# Fitting a nanobody to PTS fructose transporter subunit IIA

How does a binder cover greasy side chains when charged ones lie right beside them? Burying hydrocarbon is favorable, but taking water away from a charge is costly unless a partner replaces it. This site on PTS fructose transporter subunit IIA from Peptoniphilaceae poses that problem, mixing leucines and methionines with acidic and basic residues across helices and loops.

Target sequence: MAIITENGILLNQKFSNKKEVLRKLSELSVELGISSSKNEVFKSYVDRENEGLTGMMNNFAIPHAKSSSVKTAQILFIRNENDIEDWETLDESKVNLIISLLIPEDNNEEHLKLLANISRKLMNEENIEILKNAKTKDEILKLLSII

Starting nanobody: QVQLVESGGGLVQPGGSLRLSCAASGFSPADDFERTMGWFRQAPGQGLEAVAAIAVFYGSTYYADSVKGRFTISRDNSKNTLYLQMNSLRAEDTAVYYCAASSLLSRRFNVKWDYWGQGTLVTVSS

Structure prediction before any mutation:
Amino acid sequence: MAIITENGILLNQKFSNKKEVLRKLSELSVELGISSSKNEVFKSYVDRENEGLTGMMNNFAIPHAKSSSVKTAQILFIRNENDIEDWETLDESKVNLIISLLIPEDNNEEHLKLLANISRKLMNEENIEILKNAKTKDEILKLLSII
Amino acid sequence: QVQLVESGGGLVQPGGSLRLSCAASGFSPADDFERTMGWFRQAPGQGLEAVAAIAVFYGSTYYADSVKGRFTISRDNSKNTLYLQMNSLRAEDTAVYYCAASSLLSRRFNVKWDYWGQGTLVTVSS
């Protein structure tokens, strides 16, 4: 089951702050047909950021939007060339890898499943090195596909 | 359904040590990926004070300045039990200690704490 696609992977980006990233993710979700309203998706991202941290460890963050605007569960990925300084993390590392969850409203089971699988993969340093150094989107797709 | 039950409180002399336990039940294993647990305390006539917290899955720990270097928070994943090891105890550590859990992650204590234990009394006195 492919919950991440090539068009959902953005490499070599230069976003300056967290809000720019969340806005881009919201726009992309509509462009890819995942979501019906970029404003509702953006609000969902921001509301979640205000509740607690989404910056984890090893330079990655897992922002998520759970909204009735989201049609199917999906993962989007962004690799930023620069560190995003205003994204607080558990280990004080600077965010430059963004793995976003898009979850339909009322799908808590899929939300927890995706979060668990991503968290386990990203706590492995070899996987982080793959994400940081991948030259093709296929390498990222292979790693982030949920089995 | 969720229950947090503290134990291990008691009377101890200044400079002594004590280990508090918090038995947690009612969480699913999937909750751990977005879970903070912590210890709070309330001294007589004082407000509630955050003491220590741990991100359950990621293992990051956080301490109030007043306890850094003396207290250690830890968790036994196999027993779903949170611990607070308290060393070099002082009179000002006398308080009721509460275990708490949040369904959010934080490096500080500024998240909503959804579940609370009943508390266990620690008295540091000669």

Every structure and outcome here is a computed prediction, untested by experiment. Each round mutates the working design, the best so far, and is compared with it. Numbering is sequential along each chain and follows no antibody scheme.

## Round 1

Is there any binding penalty from F33W with S60V?

Prediction: Yes, a large one. In CDR1, Phe33 lies against the target's helical Leu115, Ala116, Ser119 and Arg120. Tryptophan loses Leu115, and the binder's neighboring Glu34 loses its hydrogen bond to target His64. In CDR2, Val60 keeps serine's contact with target Leu90 and adds Met57. The bulkier ring may fit poorly, though the mutations are not tested separately.

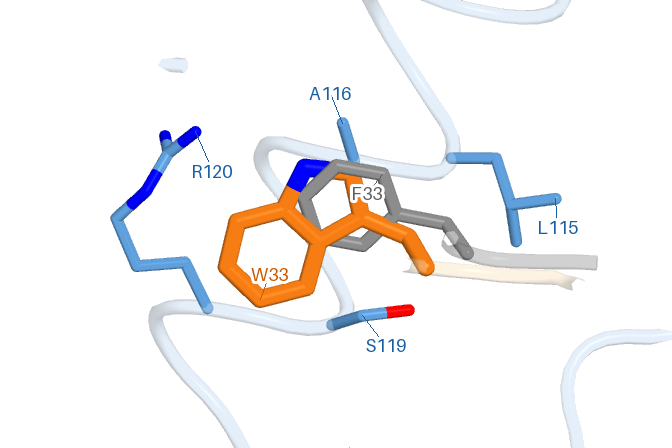
F33W beside target Leu115, Ala116, Ser119 and Arg120, with the old side chain gray, the new one orange and the target's residues blue. In every panel, a dashed line is a polar contact in that particular model; the discussion ignores those that don't recur across predictions.

## Round 2

Up, down or flat: how do L105V and R107N affect binding?

Prediction: Down. In CDR3, Val105 preserves leucine's contacts, including a backbone hydrogen bond to target Leu53. Asn107 hydrogen-bonds to the target's Leu90 backbone, while binder Tyr62 stops doing so. Being neutral, asparagine cannot replace arginine's salt bridges to target Glu88 and Glu92, a plausible source of the loss.

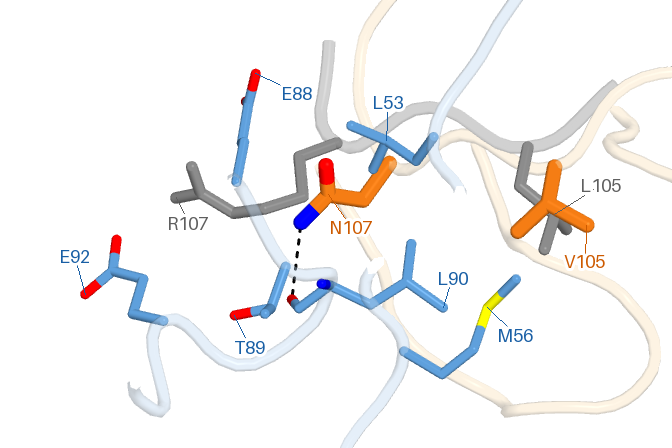
R107N and L105V with target Leu53, Met56, Glu88, Leu90 and Glu92.

## Round 3

Do A30D, E34Q and L104G weaken or strengthen binding?

Prediction: They weaken it greatly, leaving no reliable placement for the binder. Beforehand, Ala30 touches target Leu112, Glu34 forms a salt bridge with target Arg48, and Leu104 rests on target Glu51. Putting a charge beside leucine, neutralizing the acid and removing a side chain could each contribute.

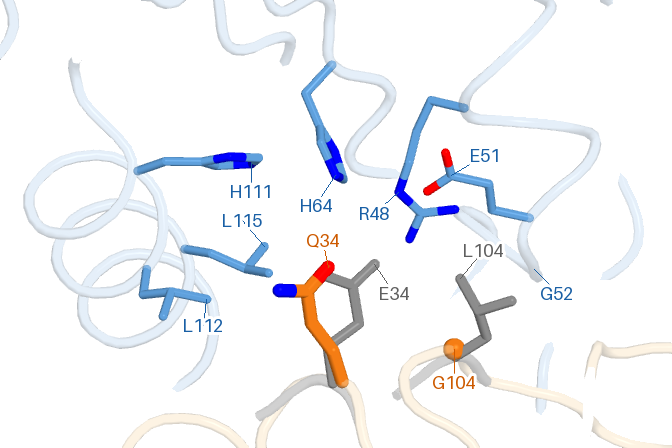
E34Q and L104G near target Arg48, Glu51, His64 and Leu115.

## Round 4

Does A55S with L104G carry a binding penalty?

Prediction: Yes, a heavy one, and the complex is again uncertain. Serine adds polarity where Ala55 of CDR2 meets target Leu90, while glycine removes the side chain covering target Glu51 and may loosen CDR3. L104G is common to this round and the previous one, which makes it a suspect without isolating it.

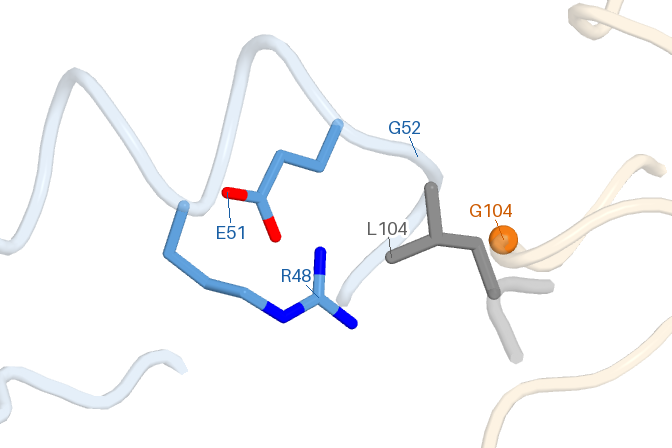
L104G near target Arg48, Glu51 and Gly52.

## Round 5

Does binding go up, go down or stay flat with R107K and V111A?

Prediction: Far down. Lys107 keeps the salt bridge to target Glu92 but loses the one to Glu88, along with arginine's packing on Leu53, Thr89 and Leu90. Ala111 gives up a glancing contact with target Glu51. Charge alone seems insufficient at 107, where arginine's broad, flat end can engage more of the loop.

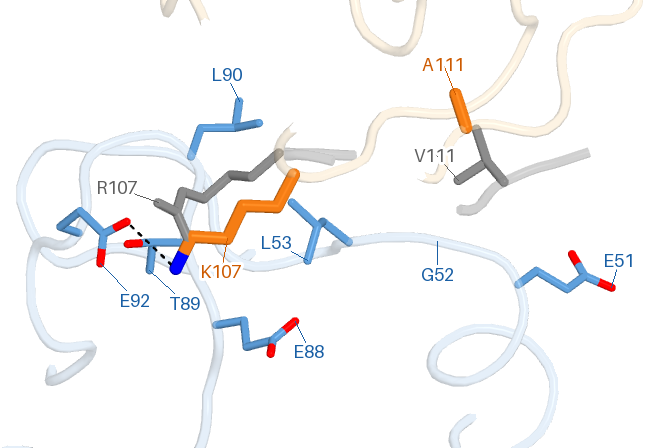
R107K and V111A with target Glu51, Leu53, Glu88, Leu90 and Glu92.

## Round 6

Is binding weakened or strengthened by S60V with Y62V?

Prediction: Neither; it is about steady. Val60 adds contact with target Met57, while Val62 loses tyrosine's hydrogen bond to the target's Leu90 backbone. Binder Arg107 picks up a bond to that backbone and releases target Glu88. These exchanges may roughly cancel, and the starting sequence remains the working design.

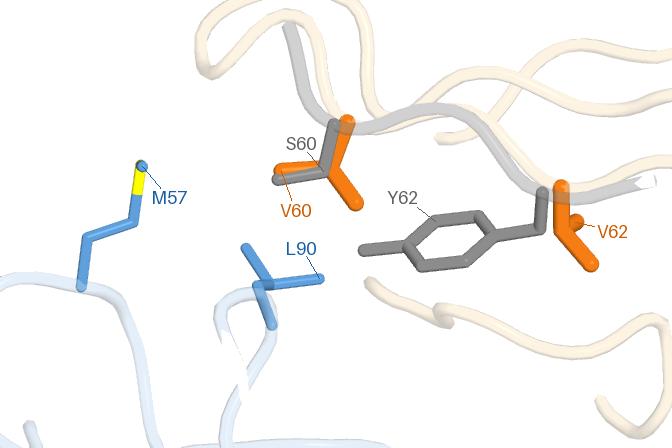
S60V and Y62V beside target Met57 and Leu90.

## Round 7

Any binding penalty from E34V, Y58G and R107P?

Prediction: Yes, a severe one, with no dependable bound arrangement. The side chains that form salt bridges at 34 and 107 disappear. So does the CDR2 ring of Tyr58, which nestles among target Met56, Met57, Leu90 and Met123 and hydrogen-bonds to Ser119. No single loss can take the blame.

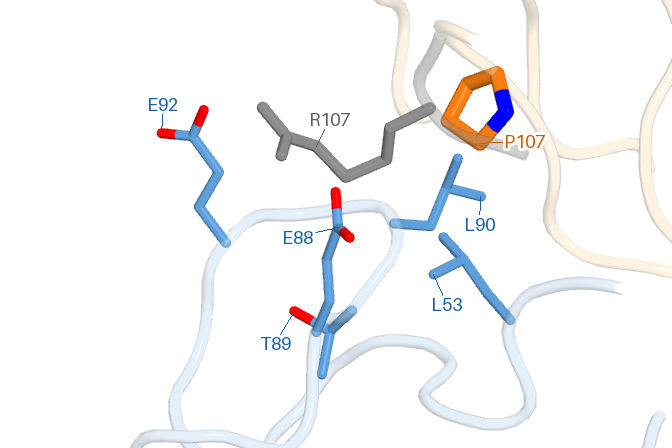
R107P near target Leu53, Glu88, Thr89, Leu90 and Glu92.

## Round 8

Up, down or flat: what do F33S and A55L do to binding?

Prediction: Sharply down, and the binder cannot be placed with confidence. Serine is probably too small and polar to cover the target helix around Leu115 as Phe33 does. Leucine may also crowd the spot where Ala55 meets target Leu90.

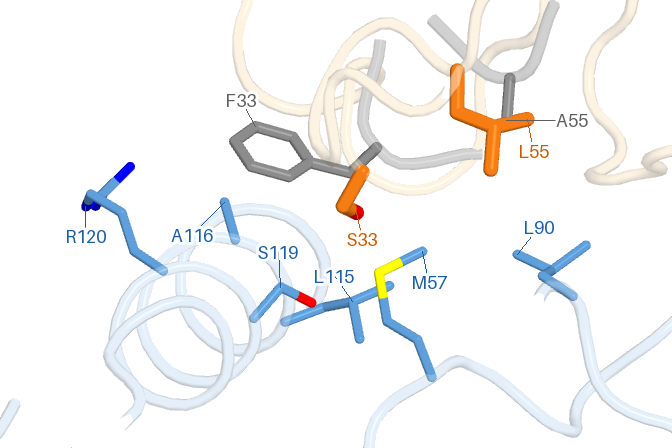
F33S and A55L with target Met57, Leu90, Leu115 and Ala116.

## Round 9

Do F33M, S60V and S106T weaken or strengthen binding?

Prediction: They strengthen it, and all three enter the working design. Met33 keeps only target Leu115 and Ala116, Val60 touches target Leu90 and now Asp91, and Thr106 grazes target Leu53 and Leu90 as serine does.

Elsewhere, binder Tyr58 gains packing against target Ser119, and Arg107 replaces Tyr62 in bonding to the target's Leu90 backbone. Arg107 also releases target Glu88, and binder Glu34 leaves target Leu115. Flexible methionine and nonpolar valine may let the surfaces settle together better, but the credit belongs to the set.

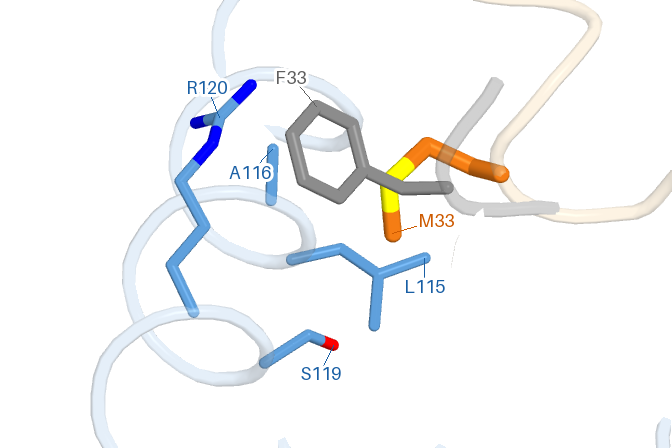
F33M beside target Leu115, Ala116, Ser119 and Arg120.

## Round 10

Is there a binding penalty for M37D with T61A?

Prediction: None; it is a bonus, and both are carried forward. Neither binder position, 37 in CDR1 or 61 in CDR2, touches the target consistently before or after. The contacts do not explain this gain.

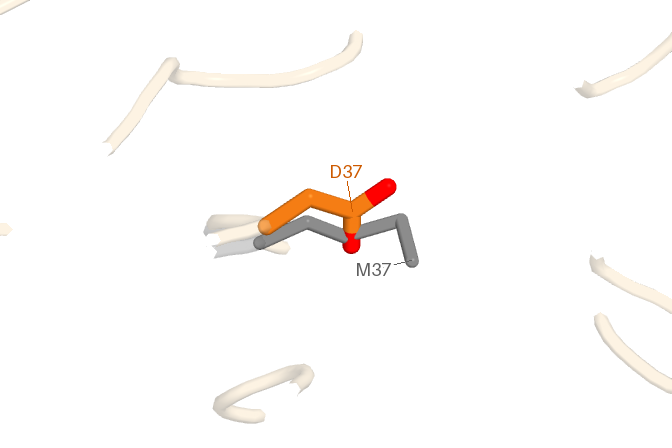
M37D, with no target residue close enough to be drawn.

## Round 11

Up, down or flat: where do L105Y and R108G take binding?

Prediction: Far down. Tyr105 keeps leucine's backbone bond to target Leu53 and its packing on Met56 and Leu90. In the working design, Arg108 forms a salt bridge with target Glu88, which glycine erases. Nearby contacts shift too: binder Tyr62 and Arg107 gain hydrogen bonds to the target backbone, while Tyr58, Val60 and Arg107 each lose some packing. The missing charge, a looser loop or the larger ring could be responsible.

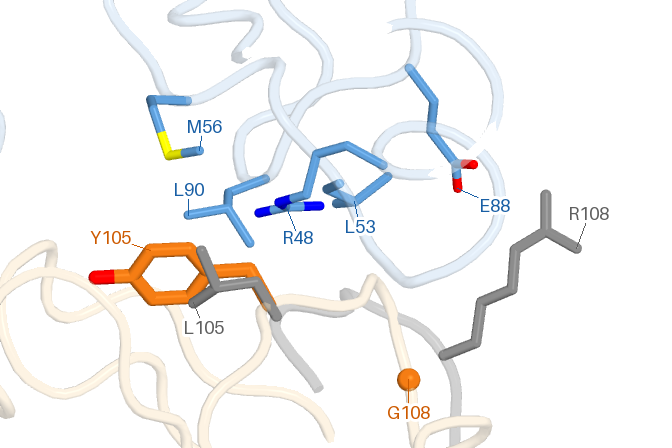
L105Y and R108G with target Leu53, Met56, Glu88 and Leu90.

## Round 12

Does T106F with R107H weaken or strengthen binding?

Prediction: It weakens it greatly. Despite its size, Phe106 only brushes target Leu53 and Leu90, like threonine. His107 loses arginine's packing on target Leu90 and exchanges the Glu92 salt bridge for a hydrogen bond. Shorter and mostly neutral, histidine probably suits this acidic loop less well.

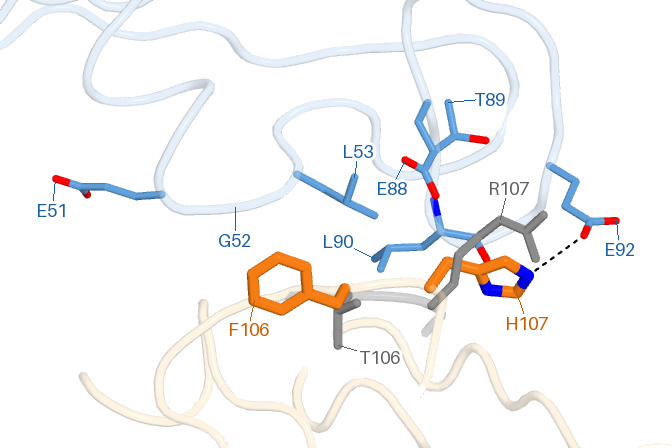
R107H and T106F near target Leu53, Glu88, Leu90 and Glu92.

## Round 13

Any binding penalty from S102I and L104K?

Prediction: None; binding improves, and both join the working design. Neither serine nor isoleucine at 102 holds a target contact. Lys104 only skims target Glu51, on which leucine rests, and binder Glu34 now lies close to that same acid. Lysine might ease the repulsion between them, but the contacts offer no clear explanation.

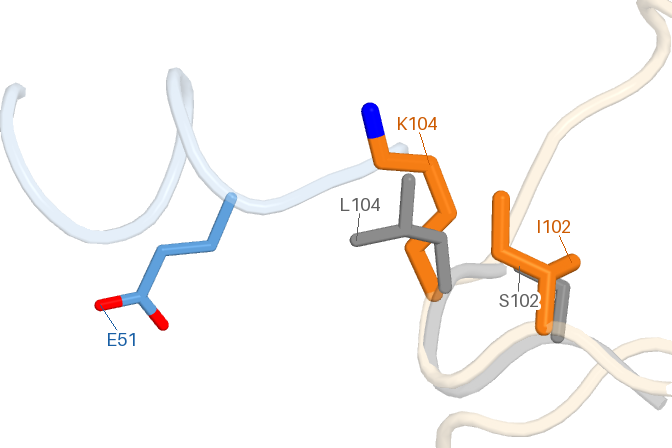
L104K and S102I with target Glu51.

## Round 14

Is binding up, down or flat after M33I and Y58L?

Prediction: Down. Ile33 retains methionine's contacts and adds target Leu112. Leu58 still meets target Met56, Met57, Leu90 and Met123, but loses both packing and the hydrogen bond at Ser119. This suggests that tyrosine's reach and hydroxyl matter, although the branched isoleucine may also cost something.

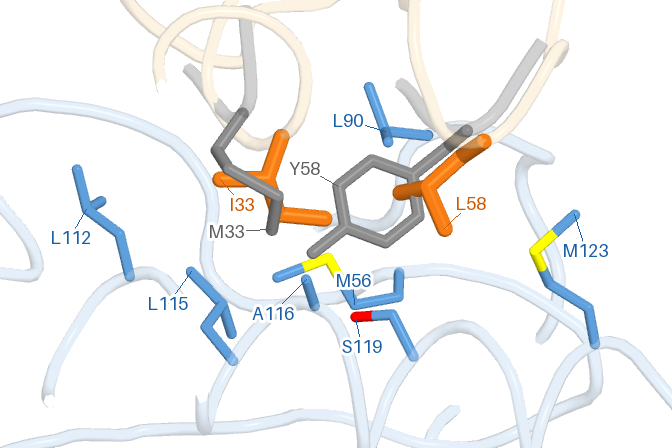
Y58L and M33I with target Met56, Leu90, Leu112, Ser119 and Met123.

## Round 15

Do P29F, E34M and V60K weaken or strengthen binding?

Prediction: They weaken it severely, and no trustworthy complex emerges. Pro29, which lightly touches target Leu112, may help shape CDR1. Methionine cannot reproduce Glu34's salt bridge to target Arg48, and lysine brings a charge to where Val60 meets target Met57, Leu90 and Asp91. Any of these could matter.

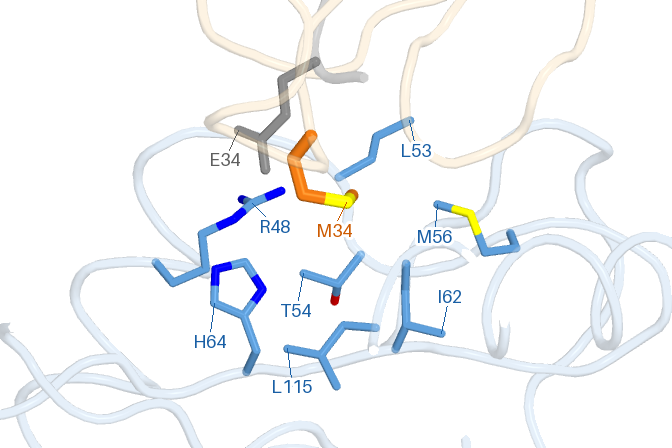
E34M near target Arg48, Met56, His64 and Leu115.

## Round 16

Do M33F and K104R bring a binding penalty?

Prediction: Yes. Phe33 touches target Leu115 and Ala116 just as methionine does. Arg104 lies more fully against target Glu51 than lysine and reaches Gly52, while binder Glu34 is no longer close to Glu51. These changes look harmless or helpful, so the contacts leave the penalty unexplained.

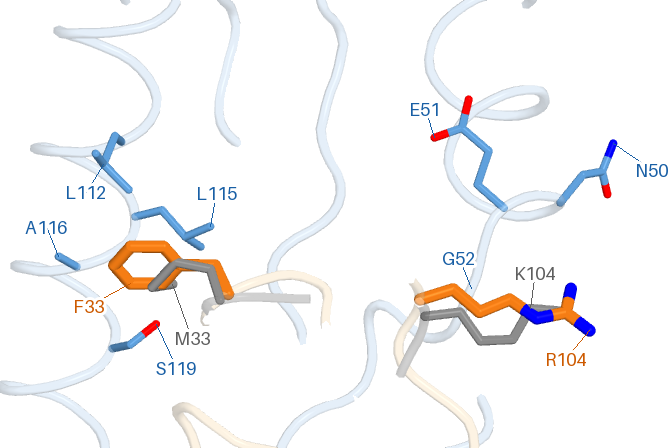
M33F and K104R with target Glu51, Gly52, Leu115 and Ala116.

## Round 17

Up, down or flat: how does binding respond to E34G and V60S?

Prediction: Down. Gly34 forfeits the salt bridge to target Arg48, and Ser60 keeps target Leu90 but loses valine's contacts with Met57 and Asp91. Removing the repulsion between binder Glu34 and target Glu51 apparently does not make up for these losses.

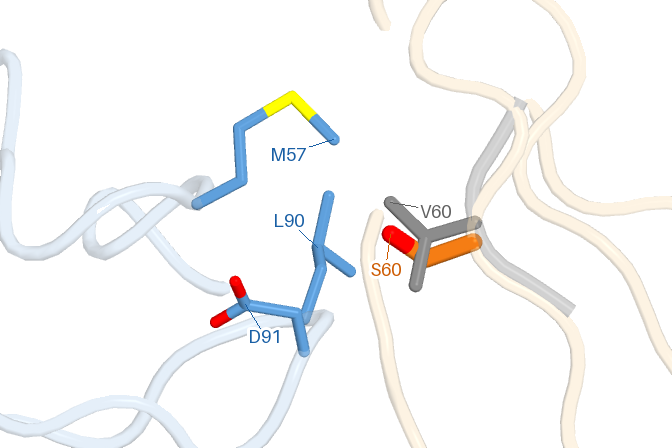
V60S beside target Met57, Leu90 and Asp91.

## Round 18

Is binding weakened or strengthened by A55W with Y58V?

Prediction: It is greatly weakened, and the binder's position becomes uncertain. Tryptophan probably overfills Ala55's space against target Leu90. Valine lacks both Tyr58's reach across the target's methionines and its hydroxyl for Ser119.

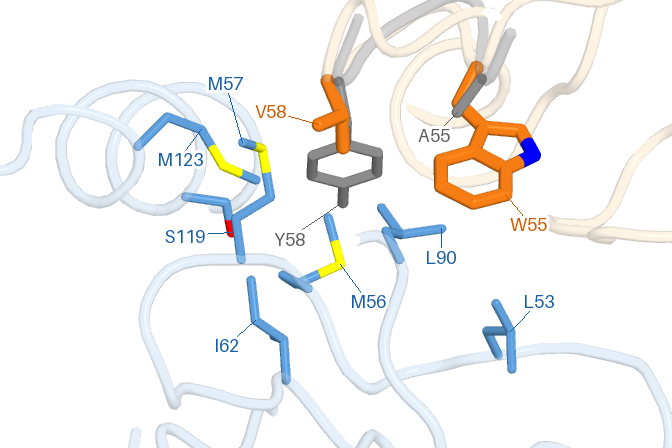
Y58V and A55W among target Met56, Met57, Leu90, Ser119 and Met123.

## What this target wants

The best design is the one from round 13, carrying F33M, M37D, S60V, T61A, S102I, L104K and S106T. It is predicted to bind far better than the start, with a confidently modelled interface.

Final sequence: QVQLVESGGGLVQPGGSLRLSCAASGFSPADDMERTDGWFRQAPGQGLEAVAAIAVFYGVAYYADSVKGRFTISRDNSKNTLYLQMNSLRAEDTAVYYCAAISKLTRRFNVKWDYWGQGTLVTVSS

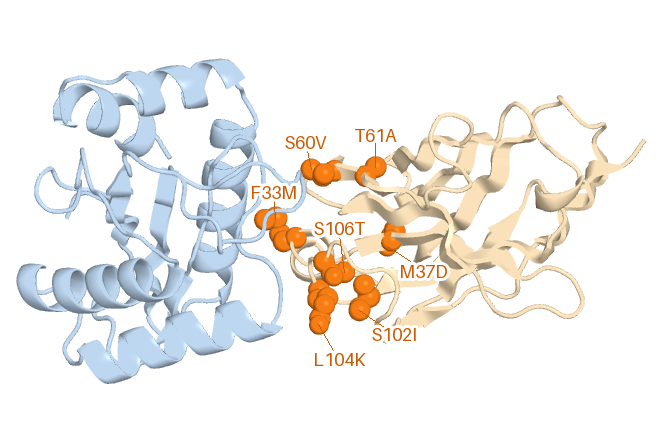
The whole final complex, with the target pale blue, the binder pale orange and the side chains that differ from the start as orange spheres.

The predictions favor a largely nonpolar CDR2: small Ala55 against target Leu90, Val60 beside it, and Tyr58 among the target's methionines with a hydrogen bond to Ser119. Binder Ala30, flexible Met33 and the never-varied Phe57 cover the target's helical stretch from Leu112 to Met123. In CDR3, Leu105 touches target Met56 and pairs backbone to backbone with Leu53.

Around this packing, they favor complementary charges: binder Glu34 for target Arg48, and binder Arg107 and Arg108 for target Glu92 and Glu88, respectively.

Because every mutation comes with others, rules for single positions remain inferences. Within that limit, the predictions argue against bulk at binder position 55, tryptophan or serine at 33, glycine at 104 or 108, and giving up the acid at 34, the tyrosine at 58 or the arginine at 107.